Engineer: The target is a SnoaL-like domain-containing protein from Actinomycetes.

Target sequence: MSAAEVFAQVDRLDPDAMSALLAEDATMVFGNGDPLVGREAILAGNIAFLGYVKGLRHEIRREWTVGDTTVAETDVTYTRRDDKQVTVPAVSIWRVGGDGLITDFRVFYDPAPVFAP

Starting nanobody, numbered sequentially: QVQLQESGGGLVQAGDSLRLSCAASGRTYLINRIGWFRQAPGKEREFVAGIKWKSGETHYADFVKGRFTISRDNVKNTVYLQMNSLKPEDTAVYYCAALLLPRRELPEQYFLYWGQGTQVTVSS

Folding the sequences together gives this model.
């Protein structure tokens, strides 16, 4: 599953589109956040994220795939609920299982500018 | 949407105890953490205590450690702040607030929904 395919779904800001990429027991971790483990926790977390932003767009800078693991270097633009746009660099790492679904999704970034007053 | 309502504030004497309540309603399944904050007249609002919604794991500001206890009633969707050994310096409006994202940091800017506050006054 390429970065372009993943981020096309992620950027829709549709929790169902995101859930369709993930294994039932998948784990997601964003920055220094607590792990979201399993379908129910991830769905609730993604819906909660919509309380903070109304837009999301990844621009892929570089991508590497080794075995089941993909690393994507991106610039991510968030549209906040106050209509301000914030762009931060982020590295996303994910693994794909035997069924073609993502089992682990990890984002390394500094989200502080997104949540600034 | 999540709605929060504080109750239990009032006027007490130094050394007394109070229990504040924060009733949550709406889409409460979205809540990651509930935090208590306070704001004294002329001061910045400051974090007091927080509790993770599902696990009950607690966090306290250094200045209230050992005197205040935060807890949650899973059935009532209510978070409590038990405040013991109250001091005049604890006089403030106390707010509860909801953090929806799975973050470990508890700065005020991450809390999306806020109650209207409840006044606590501790006379000497």
């Amino acid at each position: 599953m390429s970065a372009a395919e993943v981020f096309a779904q992620v950027d829709r800001l549709d929790p169902d589109a995101m859930s369709a990429l993930l294994a039932e027991d998948a784990t997601m971790v964003f920055g220094n956040g607590d792990p979201l483990v399993g379908r129910e926790a991830i769905l609730a977390g993604n819906i909660a994220f919509l309380g903070y932003v109304k837009g999301l767009r990844h621009e892929i800078r570089r991508e590497w795939t080794v075995g089941d693991t993909t690393v994507a270097e991106t610039d991510v633009t968030y549209t906040r609920r106050d209509d301000k746009q914030v762009t931060v660099p982020a590295v996303s790492i994910w693994r794909v299982g035997g069924d073609g679904l993502i089992t682990d999704f990890r984002v390394f970034y500094d989200p502080a500018p997104v949540f600034a007053p | 949407q999540v709605q929060l309502q504080e109750s239990g504030g009032g006027l007490v004497q130094a050394g007394d105890s109070l229990r504040l309540s924060c009733a949550a309603s709406g889409r409460t399944y979205l809540i990651n953490r509930i935090g208590w904050f306070r704001q004294a007249p002329g001061k910045e609002r400051e974090f007091v205590a927080g509790i993770k919604w599902k696990s009950g794991e607690t966090h306290y500001a250094d200045f209230v450690k050992g005197r205040f206890t935060i807890s949650r009633d899973n059935v009532k969707n209510t978070v409590y702040l038990q405040m013991n050994s109250l001091k005049p310096e604890d006089t403030a409006v106390y707010y509860c607030a909801a953090l929806l994202l799975p973050r470990r940091e508890l700065p005020e800017q991450y809390f999306l929904y806020w109650g209207q506050g409840t006044q606590v006054t501790v006379s000497s």

Analyst: All structures and outcomes here are computed predictions, untested by experiment.

Engineer: Could you check whether R27L+L99M gives the target a stronger partner than the starting design?

Analyst: No, a far weaker one is predicted. Binder R27 in CDR1 only grazes target I47, and L99 in CDR3 grazes target Y52. The candidate has no reliable pose, which such marginal contacts don't explain.

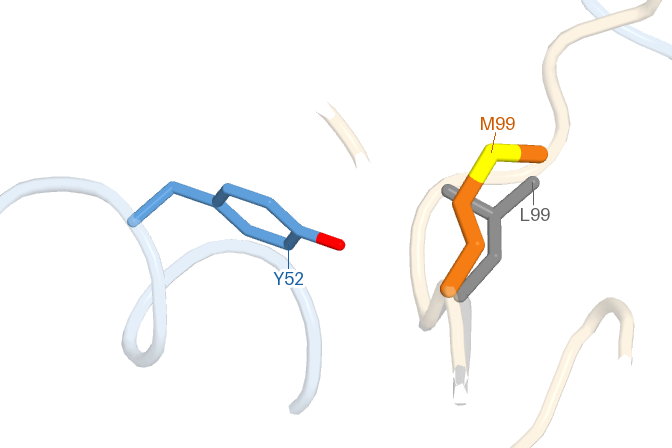
L99M beside target Y52, with the old side chain gray, the new one orange and the target blue. Each close-up shows one of several predicted models, with close polar atoms joined by dashes; a bond that most other predictions lack is treated as absent in the text.

Engineer: Does L99M+P107F+Q109E cost us anything in binding?

Analyst: No, predicted binding holds about level. Within CDR3, M99 still skims target Y52, position 107 makes no lasting contact, and E109 settles against target F115 and P117. Binder R103 gains a hydrogen bond to target F30's backbone, while P102 stops packing against target D34. The starting design stays.

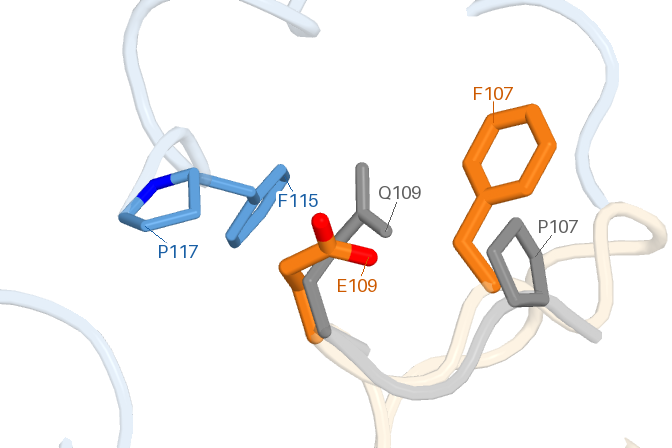
Q109E and P107F with target F115 and P117.

Engineer: How does L99M alone affect the thermodynamic favourability of binding?

Analyst: It goes down in the prediction. Methionine is more flexible than leucine, but both merely brush target Y52, so the contacts offer no explanation.

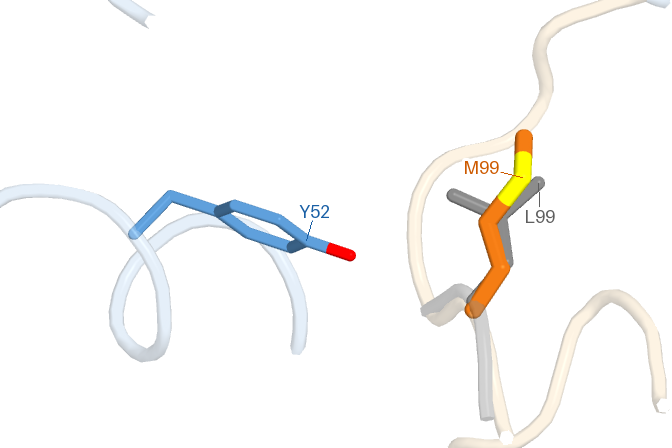
L99M beside target Y52.

Engineer: Would L99M+R103F+Q109E make a stronger partner?

Analyst: Yes, a stronger one is predicted, and it becomes the running best. In CDR3, R103 only skirts target G33, D34 and P111, whereas F103 packs against target Y52 and F115. M99 and E109 remain peripheral. Binder R104 gains packing on target N32, though R33 loses its salt bridge to target D34 and L101 leaves target F115. A ring among aromatic neighbours plausibly helps, but R103F isn't isolated.

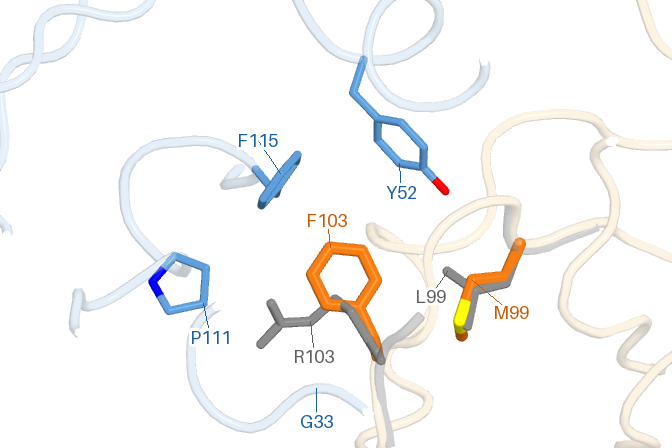
R103F and L99M with target G33, Y52, P111 and F115.

Engineer: Do we lose binding with L100H+L101Q?

Analyst: Yes, the predicted loss is large. These CDR3 leucines cover target A48 and Y52, with L101 also reaching F49. No dependable pose emerges, probably because polar side chains suit this hydrophobic patch poorly.

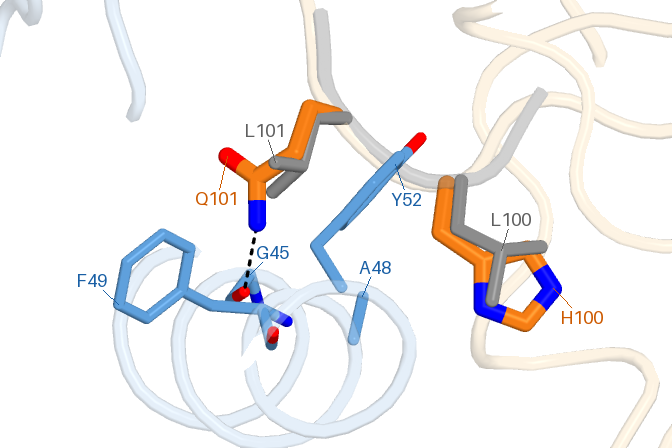
L101Q and L100H with target G45, A48, F49 and Y52.

Engineer: What does R27L+L100I+R104V do to the favourability of binding?

Analyst: It falls sharply in the model, with no trustworthy pose. Beyond altering peripheral R27, this reshapes binder L100 against target A48 and Y52. It also removes CDR3's R104, which hydrogen-bonds to target N32 and forms a salt bridge with D34. Valine can do neither with its side chain, though the blame may be shared.

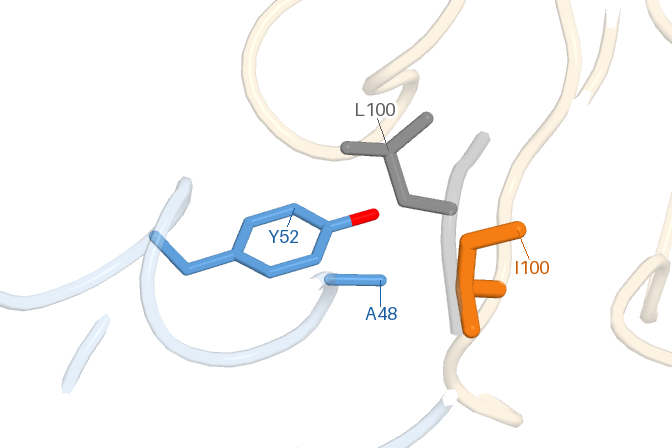
L100I with target A48 and Y52.

Engineer: Does L30N+L100Y+F103Y give a stronger partner than the running best?

Analyst: No, a much weaker one is expected, with no convincing pose. Binder L30 in CDR1 rests on target A44 and I47, where asparagine offers less hydrophobic surface. The tyrosines add bulk and hydroxyls where L100 and F103 meet target Y52. Any of these could be responsible.

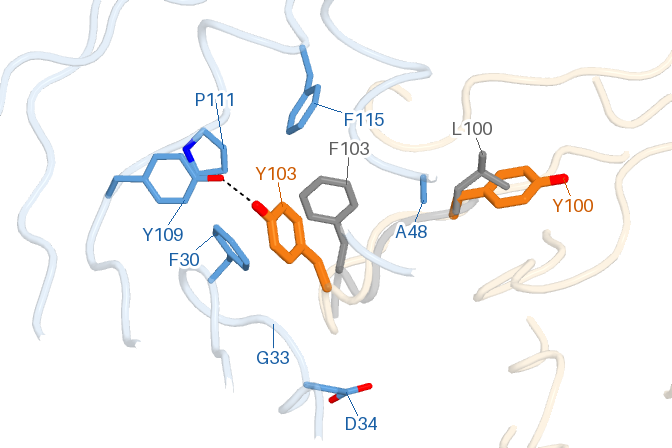
F103Y and L100Y with target residues including F30, A48, P111 and F115.

Engineer: Is there a binding cost to P107F alone?

Analyst: No, it gains predicted binding and joins the running best. Neither residue keeps contact with the target. Replacing proline might let CDR3 settle differently, but the contacts don't show why it helps.

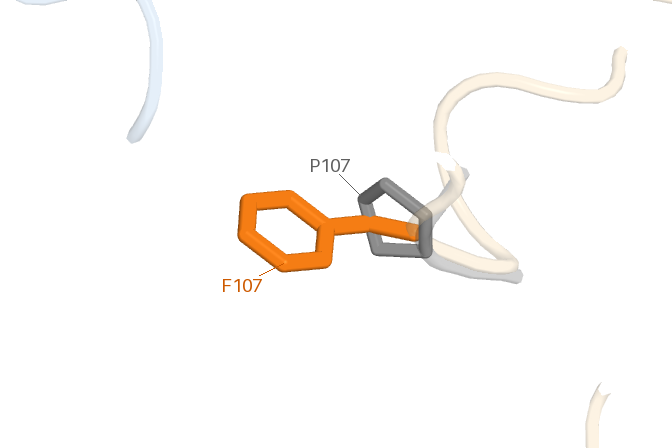
P107F, with no target residue near enough to draw.

Engineer: How does binding favourability respond to L100I alone?

Analyst: It drops steeply in the prediction. I100 keeps target A48 but loses leucine's packing and backbone hydrogen bond with target Y52. Binder F103 also leaves Y52, although L101 regains target F115. Isoleucine branches nearer the backbone, so shape seems to matter here as well as hydrophobicity.

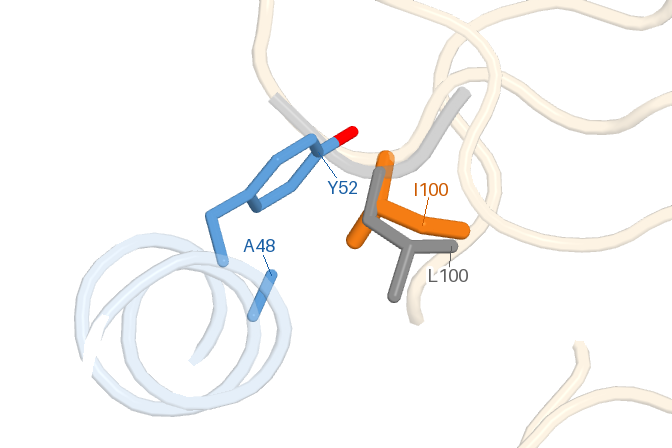
L100I with target A48 and Y52.

Engineer: Could you check whether E109L+Y110L makes a stronger partner?

Analyst: No, the prediction is far weaker, without a reliable pose. In the running best's CDR3, E109 lies against target P117, while Y110 packs against target F115 and hydrogen-bonds through its backbone to target Y52. Losing the ring or the charge could unsettle that arrangement.

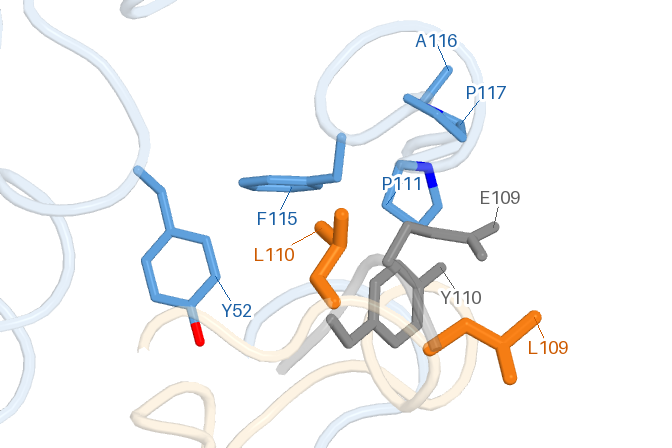
Y110L and E109L laid onto the earlier design's pose, with target Y52, P111, F115, A116 and P117.

Engineer: Does L101I+R104S+Y110G cost us binding?

Analyst: Yes, heavily in the model, and the pose is uncertain. Binder L101 changes shape against target G45, F49 and Y52. Serine lacks R104's charge for target D34, and glycine removes the ring beside target F115. Their separate effects are unknown.

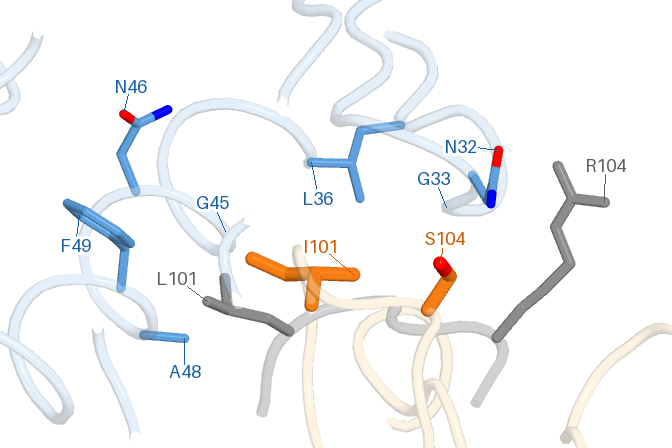
L101I and R104S with target residues including N32, G45, A48 and F49.

Engineer: How is favourability affected by P102Y+F103W?

Analyst: Computed favourability goes far down. In CDR3, Y102 keeps proline's backbone hydrogen bond with target D34 and its contact with L36, but trades packing on D34 for G45. W103 keeps target F115, reaches G33 and P111 and hydrogen-bonds to F30's backbone, yet leaves Y52. Binder L101 swaps target G45 for F115, and E109 loses target P117. The larger rings may displace the loop despite their new contacts.

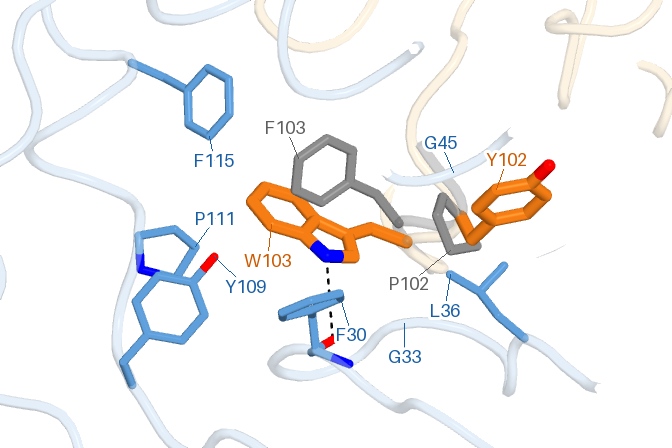
F103W and P102Y with target residues including F30, G33, L36 and F115.

Engineer: Would L101M+E109Q+Y110W give the target a stronger partner?

Analyst: No, a far weaker one is predicted. M101 keeps target F49 and Y52, exchanging G45 for A48. Q109 gives up target P117 and just grazes F115. W110 preserves tyrosine's contacts and adds target P111. With so much retained, the contacts don't account for a drop this large.

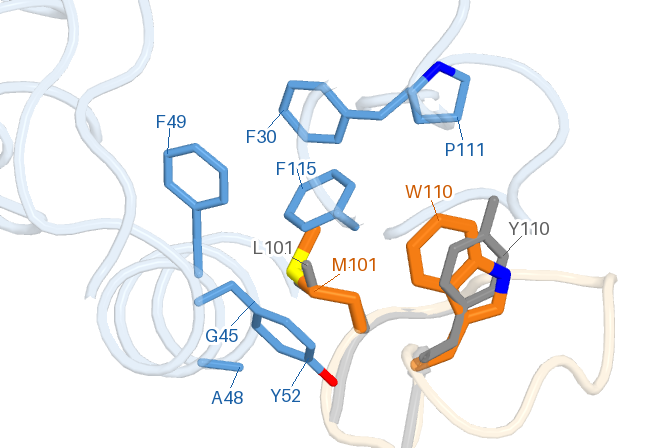
L101M and Y110W with target residues including A48, F49, Y52, P111 and F115.

Engineer: Do we give up any binding with N32Y+L112I?

Analyst: No, predicted binding improves, and both enter the running best. The binder's N32 in CDR1 has no stable contact, whereas Y32 packs against target D34 and hydrogen-bonds to it. In CDR3, I112 covers target G51 and Y52 as leucine does. Tyrosine's longer reach is the likelier explanation, but neither replacement appears alone.

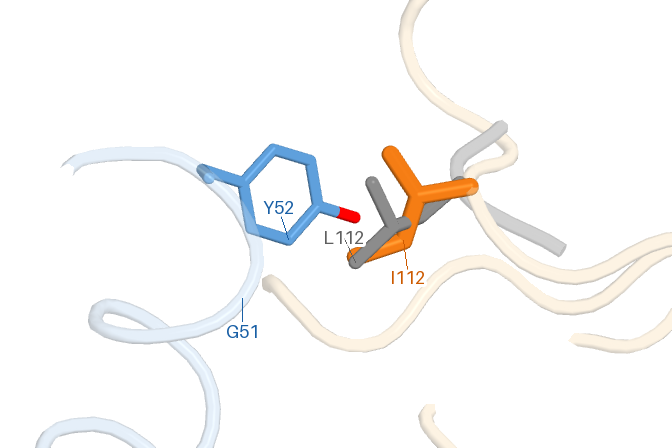
L112I with target G51 and Y52.

Engineer: What happens to the favourability of binding with P102I?

Analyst: It declines greatly in the prediction. I102 keeps packing on target D34 and L36 and adds G33, but the backbone hydrogen bond with D34 disappears. Binder Y32 stops packing on D34 too, while L101 gains a backbone hydrogen bond to target Y52. Proline's compact, rigid ring may position the loop. That would also fit the P102Y candidate, which fares poorly despite keeping the D34 bond.

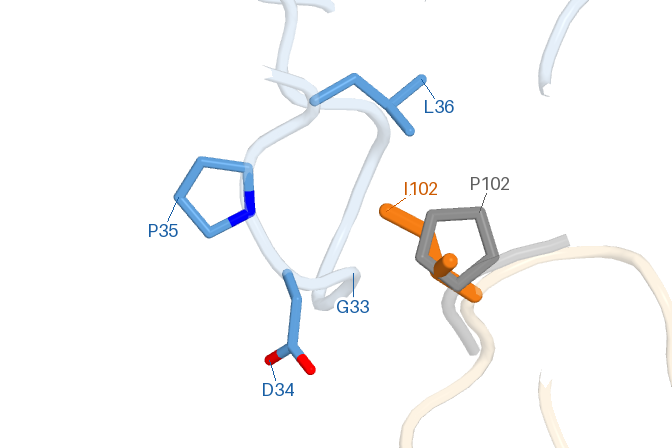
P102I with target G33, D34, P35 and L36.

Engineer: Does Y32S+L100I+Y110D make a stronger partner than the running best?

Analyst: No, a much weaker one is expected, with no credible pose. Binder S32 is probably too short for target D34, and D110 substitutes a charge for the ring against target F115. L100I, beside target A48, is already unfavourable alone.

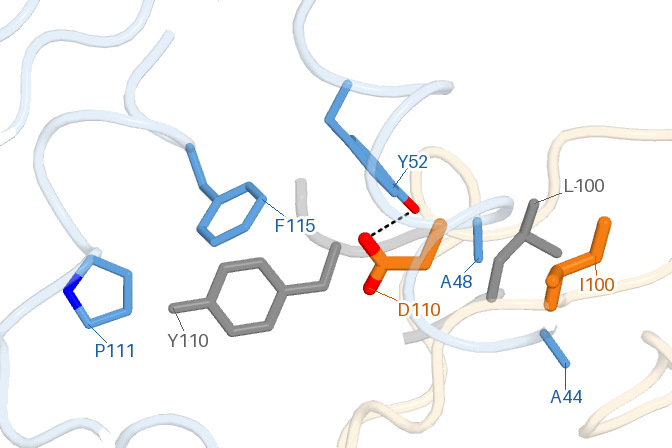
L100I and Y110D with target A44, A48, Y52, P111 and F115.

Engineer: Which design is best overall, and what does this target want?

Analyst: It carries N32Y+L99M+R103F+P107F+Q109E+L112I, with a confidently modelled interface and far better predicted binding than the start.

Final sequence: QVQLQESGGGLVQAGDSLRLSCAASGRTYLIYRIGWFRQAPGKEREFVAGIKWKSGETHYADFVKGRFTISRDNVKNTVYLQMNSLKPEDTAVYYCAAMLLPFRELFEEYFIYWGQGTQVTVSS

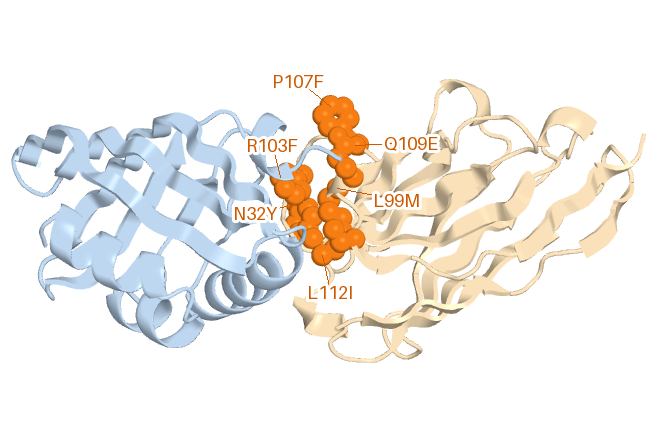
The final complex, target pale blue and binder pale orange, with side chains that differ from the start as orange spheres.

Analyst: The predictions favor hydrophobic cover for the target's helical surface: binder L30 on A44 and I47, L100 and L101 around A48, F49 and Y52, and I112 on G51 and Y52. Binder F103 and Y110 supply rings against target F115, and the backbones of L100 and Y110 hydrogen-bond to target Y52.

The target's loop favors polar partners. Its D34 takes salt bridges from binder K52 and R104 and hydrogen bonds from Y32 and P102's backbone, while its N32 bonds with binder R104 and E105. Binder F107 appears to help indirectly.

The clearest things to avoid are isoleucine at binder 100 or 102. On evidence from combined replacements only, the predictions also disfavor polar residues on the hydrophobic patch, larger rings at 102 and 103, and losing R104 or Y110.